User: The target is a bacterial formylmethanofuran dehydrogenase subunit E domain-containing protein.

Target sequence: MGYPAFFDRIEPLRLHDPLAEILGSFVDGIVEIHYLDVVRLAGHSCPTVAGAYLMAKKGLEALYGEKTMPERGDIAVEMQQGIGEGVTGVVANVLSYITGATDQGGFHGLAGRFDRRNLLTFGHAGTASVSLIRRDTGRRLSMTYDPSVVPVDPAMERLFPRVLAGKADADEALRFGILWQRRVEAILCEYADDPWLLVLQAEQM

Starting nanobody, numbered sequentially: QVQLQESGGGLVQPGGSLRLSCAASGSISSLSFMGWYRQPPGKQREWVATIFRDGETDYADSVKGRFAISRDNAKNTVYLQMNDLKPEDTAVYYCNAGNVDSMSWGQGTQVTVSS

Modelled complex:
Amino acid sequence: MGYPAFFDRIEPLRLHDPLAEILGSFVDGIVEIHYLDVVRLAGHSCPTVAGAYLMAKKGLEALYGEKTMPERGDIAVEMQQGIGEGVTGVVANVLSYITGATDQGGFHGLAGRFDRRNLLTFGHAGTASVSLIRRDTGRRLSMTYDPSVVPVDPAMERLFPRVLAGKADADEALRFGILWQRRVEAILCEYADDPWLLVLQAEQM
Amino acid sequence: QVQLQESGGGLVQPGGSLRLSCAASGSISSLSFMGWYRQPPGKQREWVATIFRDGETDYADSVKGRFAISRDNAKNTVYLQMNDLKPEDTAVYYCNAGNVDSMSWGQGTQVTVSS
């Protein structure tokens, strides 16, 4: 269709959003989020966006268990780094979209319920890269994502700097895009359960 | 991820020469590429030169024949020799280096070509 076919093979996330239910936005308040939706939010598909999706998928599964649908709006998201550091903002935007957690600028709630503000916070030195906390139980799941575990095609050694420099020709640009997305596919599919790609640490805090 | 620090910038007359250095915090011998970019006043950052792991080099058309990129793996340093400098070479020069997963930028060094 107009994007890599593997996007459609990635299992979507399903969350129950009680605000969406009350306001009649989705039947039974079930929000279904596909990898393509996350790519549209970010404007691109890359190892960072893929990692954020994977962290949400694996992190929420670990936090809620396989039989309990995650509760959108009941999850706090703590980022180790500041909003302007590295790729933190990209990861945070994806996690905010999926979980409903926002900083000060989010939904204020209805009569003391469904307040989405101050659930996404930054600058938590001494923690893992990303932590998710269930607000109903206080259960915490921390995650560290290392995409270097997934090999880069050797051709990228020359292609990547040429693309960066604006010197890639049409064939090189096409090949670069194909190889770039092949690695994203490996992250989300082949390596999705690799314990070195995504390290999960559960803590009761 | 290596940390990079540029040095060697300054004020030079047209036709003059400068050598920029980029010191890395770790080994550069295994990095896929190292290079130089520059940001002229009021303009976007533009590519200047790249050196690859195998020693091959590439240059922007505007500097080809006047600039030479090289590296010293023993000192973990990349150099940009700039000859026959012109006023349009005035910019902040940035070093970068890395691999697909891990790319670093220096803080930049000012080069001003003016009479």
């Amino acid at each position: 269709m107009g994007y890599p076919a593997f996007f459609d093979r990635i299992e979507p996330l399903r969350l129950h959003d009680p605000l969406a239910e009350i306001l009649g936005s989705f039947v039974d308040g079930i929000v279904e989020i596909h990898y393509l939706d996350v790519v549209r939010l970010a404007g691109h598909s890359c190892p960072t966006v893929a990692g954020a999706y994977l962290m949400a998928k694996k992190g929420l599964e670990a936090l809620y268990g396989e039989k309990t649908m995650p509760e959108r709006g009941d999850i706090a998201v703590e980022m180790q780094q500041g909003i302007g550091e590295g790729v933190t903002g990209v990861v945070a935007n994806v996690l905010s979209y999926i979980t409903g957690a926002t900083d000060q600028g989010g939904f204020h709630g209805l009569a003391g319920r469904f307040d989405r503000r101050n659930l996404l916070t930054f600058g938590h030195a001494g923690t893992a890269s990303v932590s998710l906390i269930r607000r109903d139980t206080g259960r915490r799941l921390s995650m560290t994502y290392d995409p270097s575990v997934v090999p880069v095609d050797p051709a990228m050694e020359r292609l990547f700097p040429r693309v960066l420099a604006g010197k890639a020709d049409a064939d090189e640009a096409l090949r670069f895009g194909i190889l770039w997305q092949r690695r994203v596919e490996a992250i989300l599919c082949e390596y999705a359960d690799d314990p070195w790609l995504l390290v999960l640490q559960a803590e009761q805090m | 991820q290596v940390q990079l620090q540029e040095s060697g910038g300054g004020l030079v007359q047209p036709g003059g020469s400068l050598r920029l250095s980029c010191a890395a915090s770790g080994s550069i011998s295994s990095l896929s590429f190292m290079g130089w970019y520059r940001q002229p006043p009021g303009k976007q950052r533009e590519w200047v030169a790249t050196i690859f792991r195998d020693g091959e080099t590439d240059y922007a058309d505007s500097v080809k024949g006047r600039f030479a990129i090289s590296r010293d793996n023993a000192k973990n340093t990349v150099y940009l020799q700039m000859n026959d400098l012109k006023p349009e070479d005035t910019a902040v020069y940035y070093c970068n280096a890395g691999n697909v997963d891990s790319m670093s930028w220096g803080q930049g060094t000012q080069v001003t070509v003016s009479s």

Reply: All structures and binding changes here are computed predictions, not measurements.

User: My colleague expects weaker binding from the binder substitutions N to M at position 99, V to L at 100 and D to Y at 101. Is that so?

Reply: Yes, predicted binding is far weaker. Originally, binder V100 nestles against target V152, M156 and F160, and binder D101 forms a salt bridge with target R183. The variant has no reliable placement, perhaps because both contacts are disturbed.

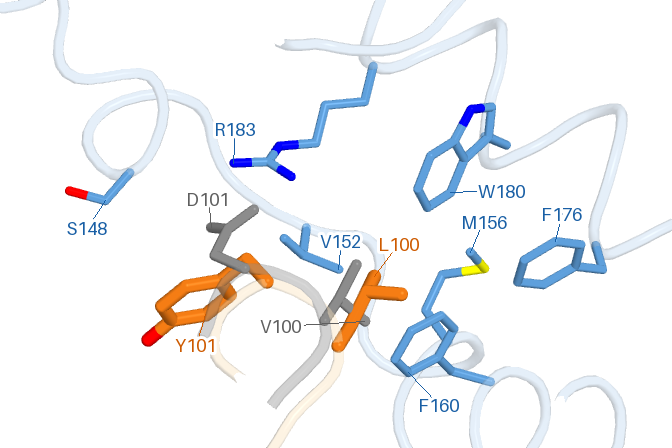
V to L at 100 and D to Y at 101 near target M156 and R183, with old side chains gray, new ones orange and target residues blue. Dashes in these pictures mark polar contacts in a single prediction; a bond that most other predictions lack is treated as absent in the text.

User: Which direction does binding move with S to G at position 32 and D to P at 58?

Reply: Sharply downward, in the prediction. Binder S32 touches target E157, and binder D58 pairs with target R162. Proline removes that charge and may distort the backbone; no convincing complex emerges.

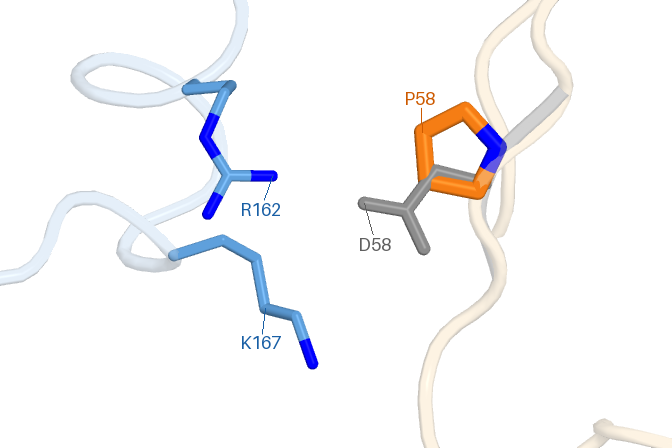
D to P at 58, overlaid on the baseline pose, near target R162 and K167.

User: With D to H at position 54, Y to H at 59 and D to L at 101, would binding suffer?

Reply: Yes, predicted binding suffers badly, and placement becomes uncertain. The binder gives up the aspartates that pair with target R158 and R183, though no single substitution can be blamed.

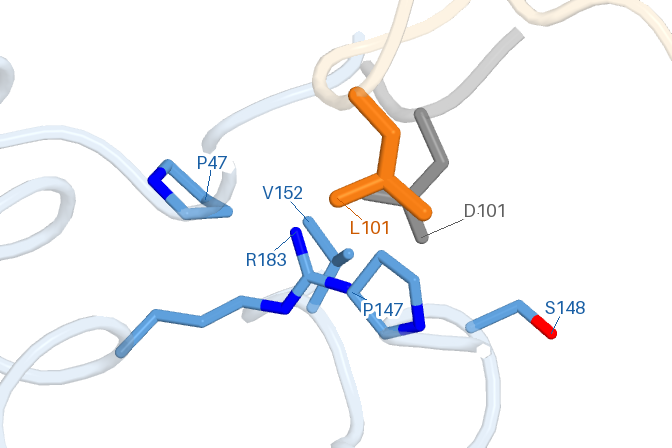
D to L at 101 near target V152 and R183.

User: Is my colleague right that F to R at position 33 and D to S at 54 weaken binding?

Reply: Yes, modelled binding is much weaker, without a dependable pose. Binder F33 rests against target F160 and P161, a nonpolar surface that probably suits charged arginine poorly.

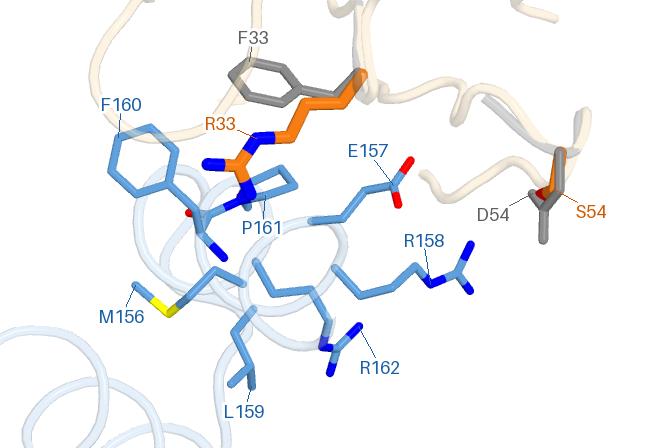
F to R at 33 and D to S at 54, overlaid on the baseline pose, near target R158, F160 and P161.

User: Where does binding go with D to Y at position 54 and D to R at 101?

Reply: Far downward, in the model, with no clear docking. Two salt-bridging acids disappear, and binder R101 may repel target R183.

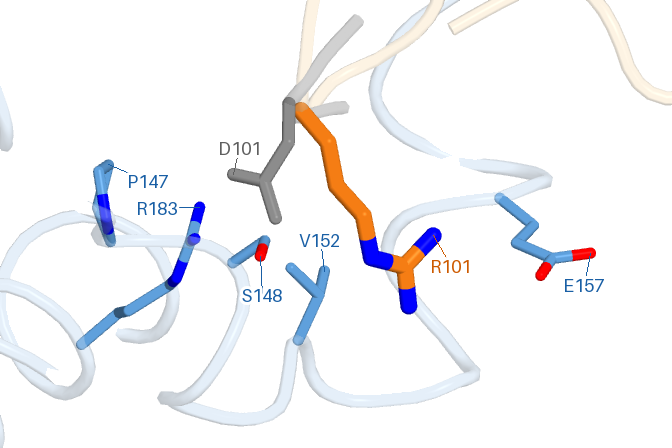
D to R at 101 near target R183.

User: Would S to L at position 32, R to K at 53 and D to E at 58 hurt?

Reply: Yes, predicted binding drops steeply, leaving no trustworthy pose. Binder S32 and R53 meet target E157, while binder D58 pairs with target R162. Charges are preserved, so size or geometry may be responsible.

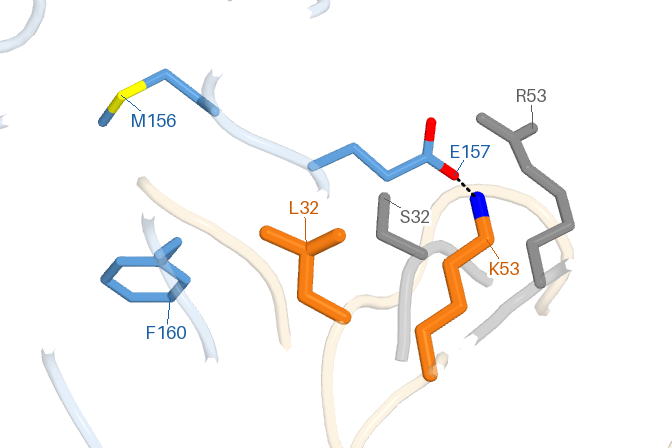
S to L at 32 and R to K at 53 near target E157.

User: My colleague suspects poorer binding with I to V at position 28, F to V at 52 and D to S at 54. Do you agree?

Reply: No, predicted binding is stronger, and this design becomes the baseline. Binder F52 lies against target R158 and P161; the smaller valine meets target E157 instead. Binder S54 trades the salt bridge to target R158 for hydrogen bonds to E157, one through backbone. Position 28 makes no lasting contact either way.

Elsewhere, binder T50 gains contact with target P161 and binder Y59 a backbone hydrogen bond to target K167, while binder S32 loosens from target E157. Smaller side chains may let the loop settle better, but their contributions cannot be separated.

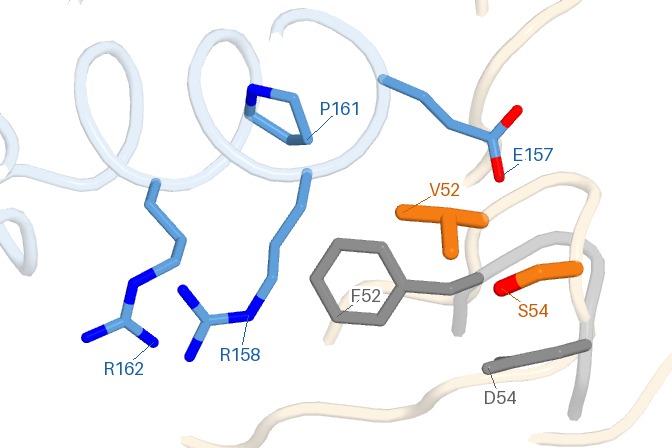
F to V at 52 and D to S at 54 near target E157, R158 and P161.

User: Which way does binding move with V to S at position 100 and D to N at 101?

Reply: Steeply downward, by prediction, with no settled pose. Serine likely suits the greasy patch around target M156 poorly, and neutral asparagine cannot form a salt bridge with target R183.

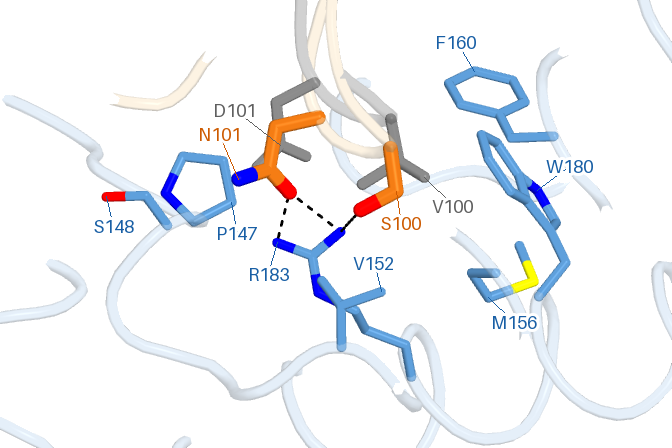
V to S at 100 and D to N at 101 near target M156 and R183.

User: Would binding suffer with T to I at position 50, V to F at 52 and R to G at 53?

Reply: Yes, computed binding falls greatly, and the pose is unresolved. Binder T50 and V52 touch target P161 and E157, respectively, so added bulk might crowd them. However, the starting design accommodates F52, leaving the cause unclear.

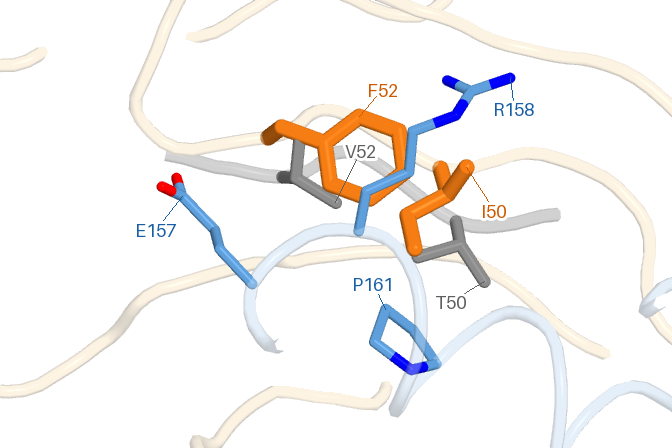
T to I at 50 and V to F at 52 near target E157 and P161.

User: Do E to P at position 56 and M to Q at 103 weaken binding, as my colleague thinks?

Reply: No, predicted binding is comparable, and the baseline stays. Binder P56 touches target R158 without the former salt bridge, and position 103 shifts from target L164 to F160. Binder D58 switches a salt bridge from target K167 to R158, while binder D61 picks up K167, possibly compensating.

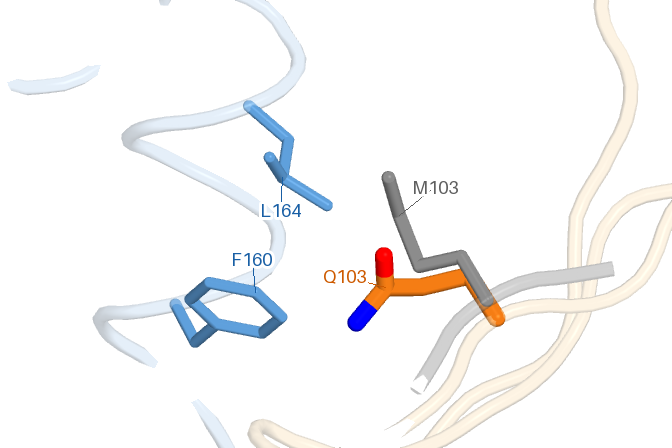
M to Q at 103 near target F160 and L164.

User: Which direction does binding take with D to S at position 58 and V to L at 100?

Reply: Far downward, in the prediction, with no credible placement. Serine cannot keep binder D58's salt bridges to target R162 and K167, and leucine may overfill valine's site.

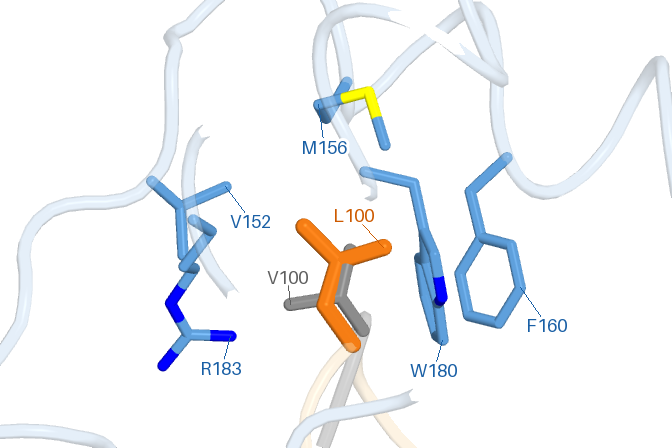
V to L at 100 near target V152, M156 and F160.

User: Would V to N at position 52 and V to L at 100 harm binding?

Reply: Yes, severely, the model suggests, and docking is uncertain. Both valines fit against the target, at E157 and around M156. Leucine at 100 again accompanies a large loss, though never as the only substitution.

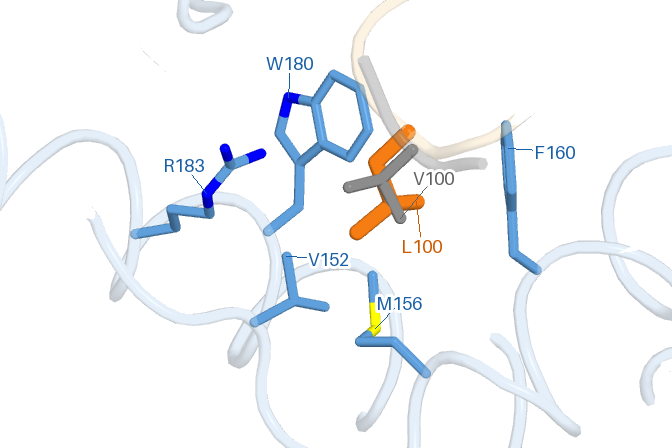
V to L at 100 beside target M156 and W180.

User: My colleague expects a loss from V to E at position 52, Y to R at 59 and V to A at 100. Your opinion?

Reply: Yes, a large loss is predicted, without a reliable complex. Binder E52 may repel target E157, binder R59 brings positive charge near target K167, and alanine probably underfills valine's nonpolar site.

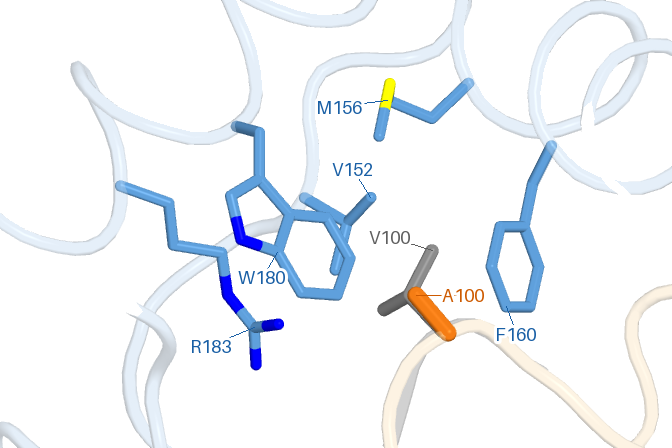
V to A at 100, overlaid on the baseline pose, near target V152, M156 and F160.

User: Where does binding move with S to A at position 32 and E to L at 56?

Reply: Downward, by prediction. The binder loses a glancing contact with target E157 and a salt bridge to target R158. Neither new side chain finds a steady partner, so those losses seem uncompensated.

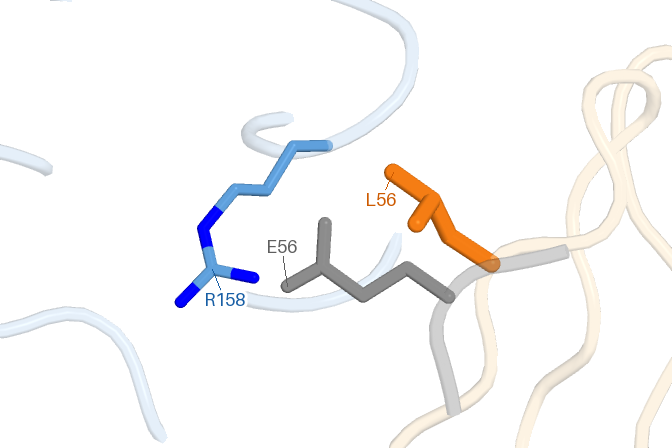
E to L at 56 near target R158.

User: Would binding suffer with S to G at position 32, R to K at 53 and N to A at 99?

Reply: Yes, predicted binding is far poorer, with no dependable pose. These baseline residues only graze target E157 or F160, so the contacts do not explain it.

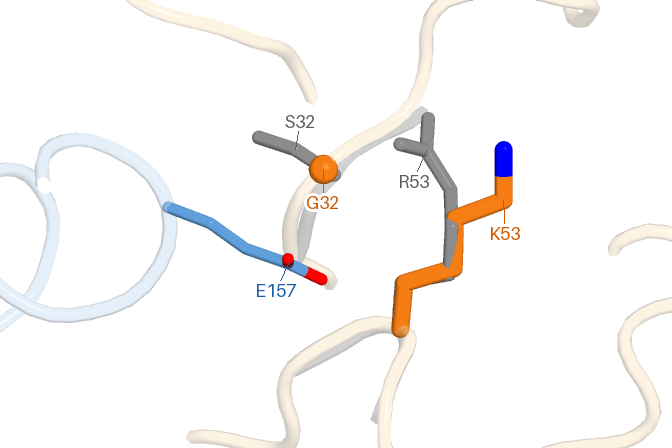
S to G at 32 and R to K at 53 near target E157.

User: Is binding poorer with E to G at position 56 and M to V at 103, as my colleague believes?

Reply: No, predicted binding improves, and both substitutions are kept. Binder V103 retains methionine's contact with target L164 and adds F160. Binder Y37 now touches target A165 and hydrogen-bonds to its backbone. These gains may outweigh losing position 56's salt bridge to target R158 and the bonds from binder D58 and Y59 to target K167.

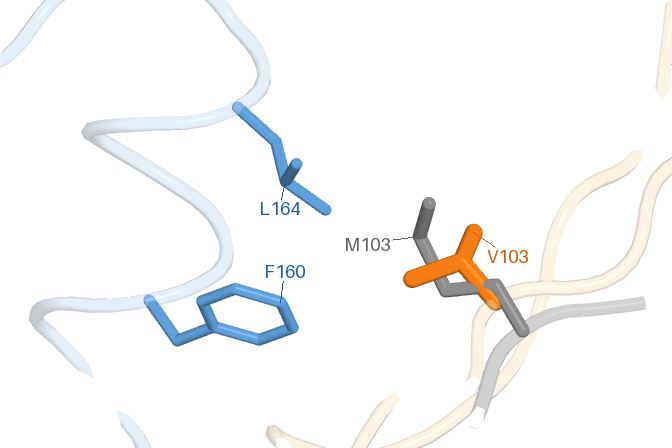
M to V at 103 near target F160 and L164.

User: Which design is best overall, and what does this target want?

Reply: That last design is predicted to bind far better than the start, with moderate confidence in its interface: QVQLQESGGGLVQPGGSLRLSCAASGSVSSLSFMGWYRQPPGKQREWVATIVRSGGTDYADSVKGRFAISRDNAKNTVYLQMNDLKPEDTAVYYCNAGNVDSVSWGQGTQVTVSS

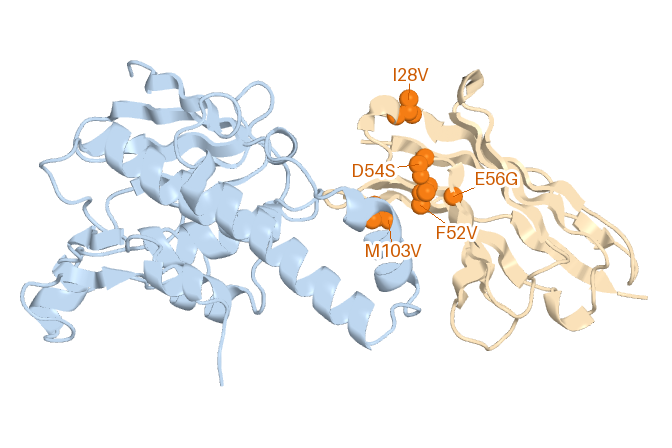
The final complex, with the target pale blue, the binder pale orange and side chains differing from the start as orange spheres.

The predictions favor nonpolar coverage of the target surface around M156, F160, P161 and L164, supplied by aromatic F33 and compact V100 and V103 on the binder. Framework Y37 and W47 extend the contact toward target A165 and K167. Small binder residues T50, V52 and hydrogen-bonding S54 suit target P161 and E157, while binder acids D58 and D101 complement target R162 and R183. A salt bridge from position 56 appears dispensable when other contacts compensate.

The predictions disfavor resizing binder V100, replacing D58 or D101, and putting charge at 33 or 52, although each warning is inferred from substitutions made in combination.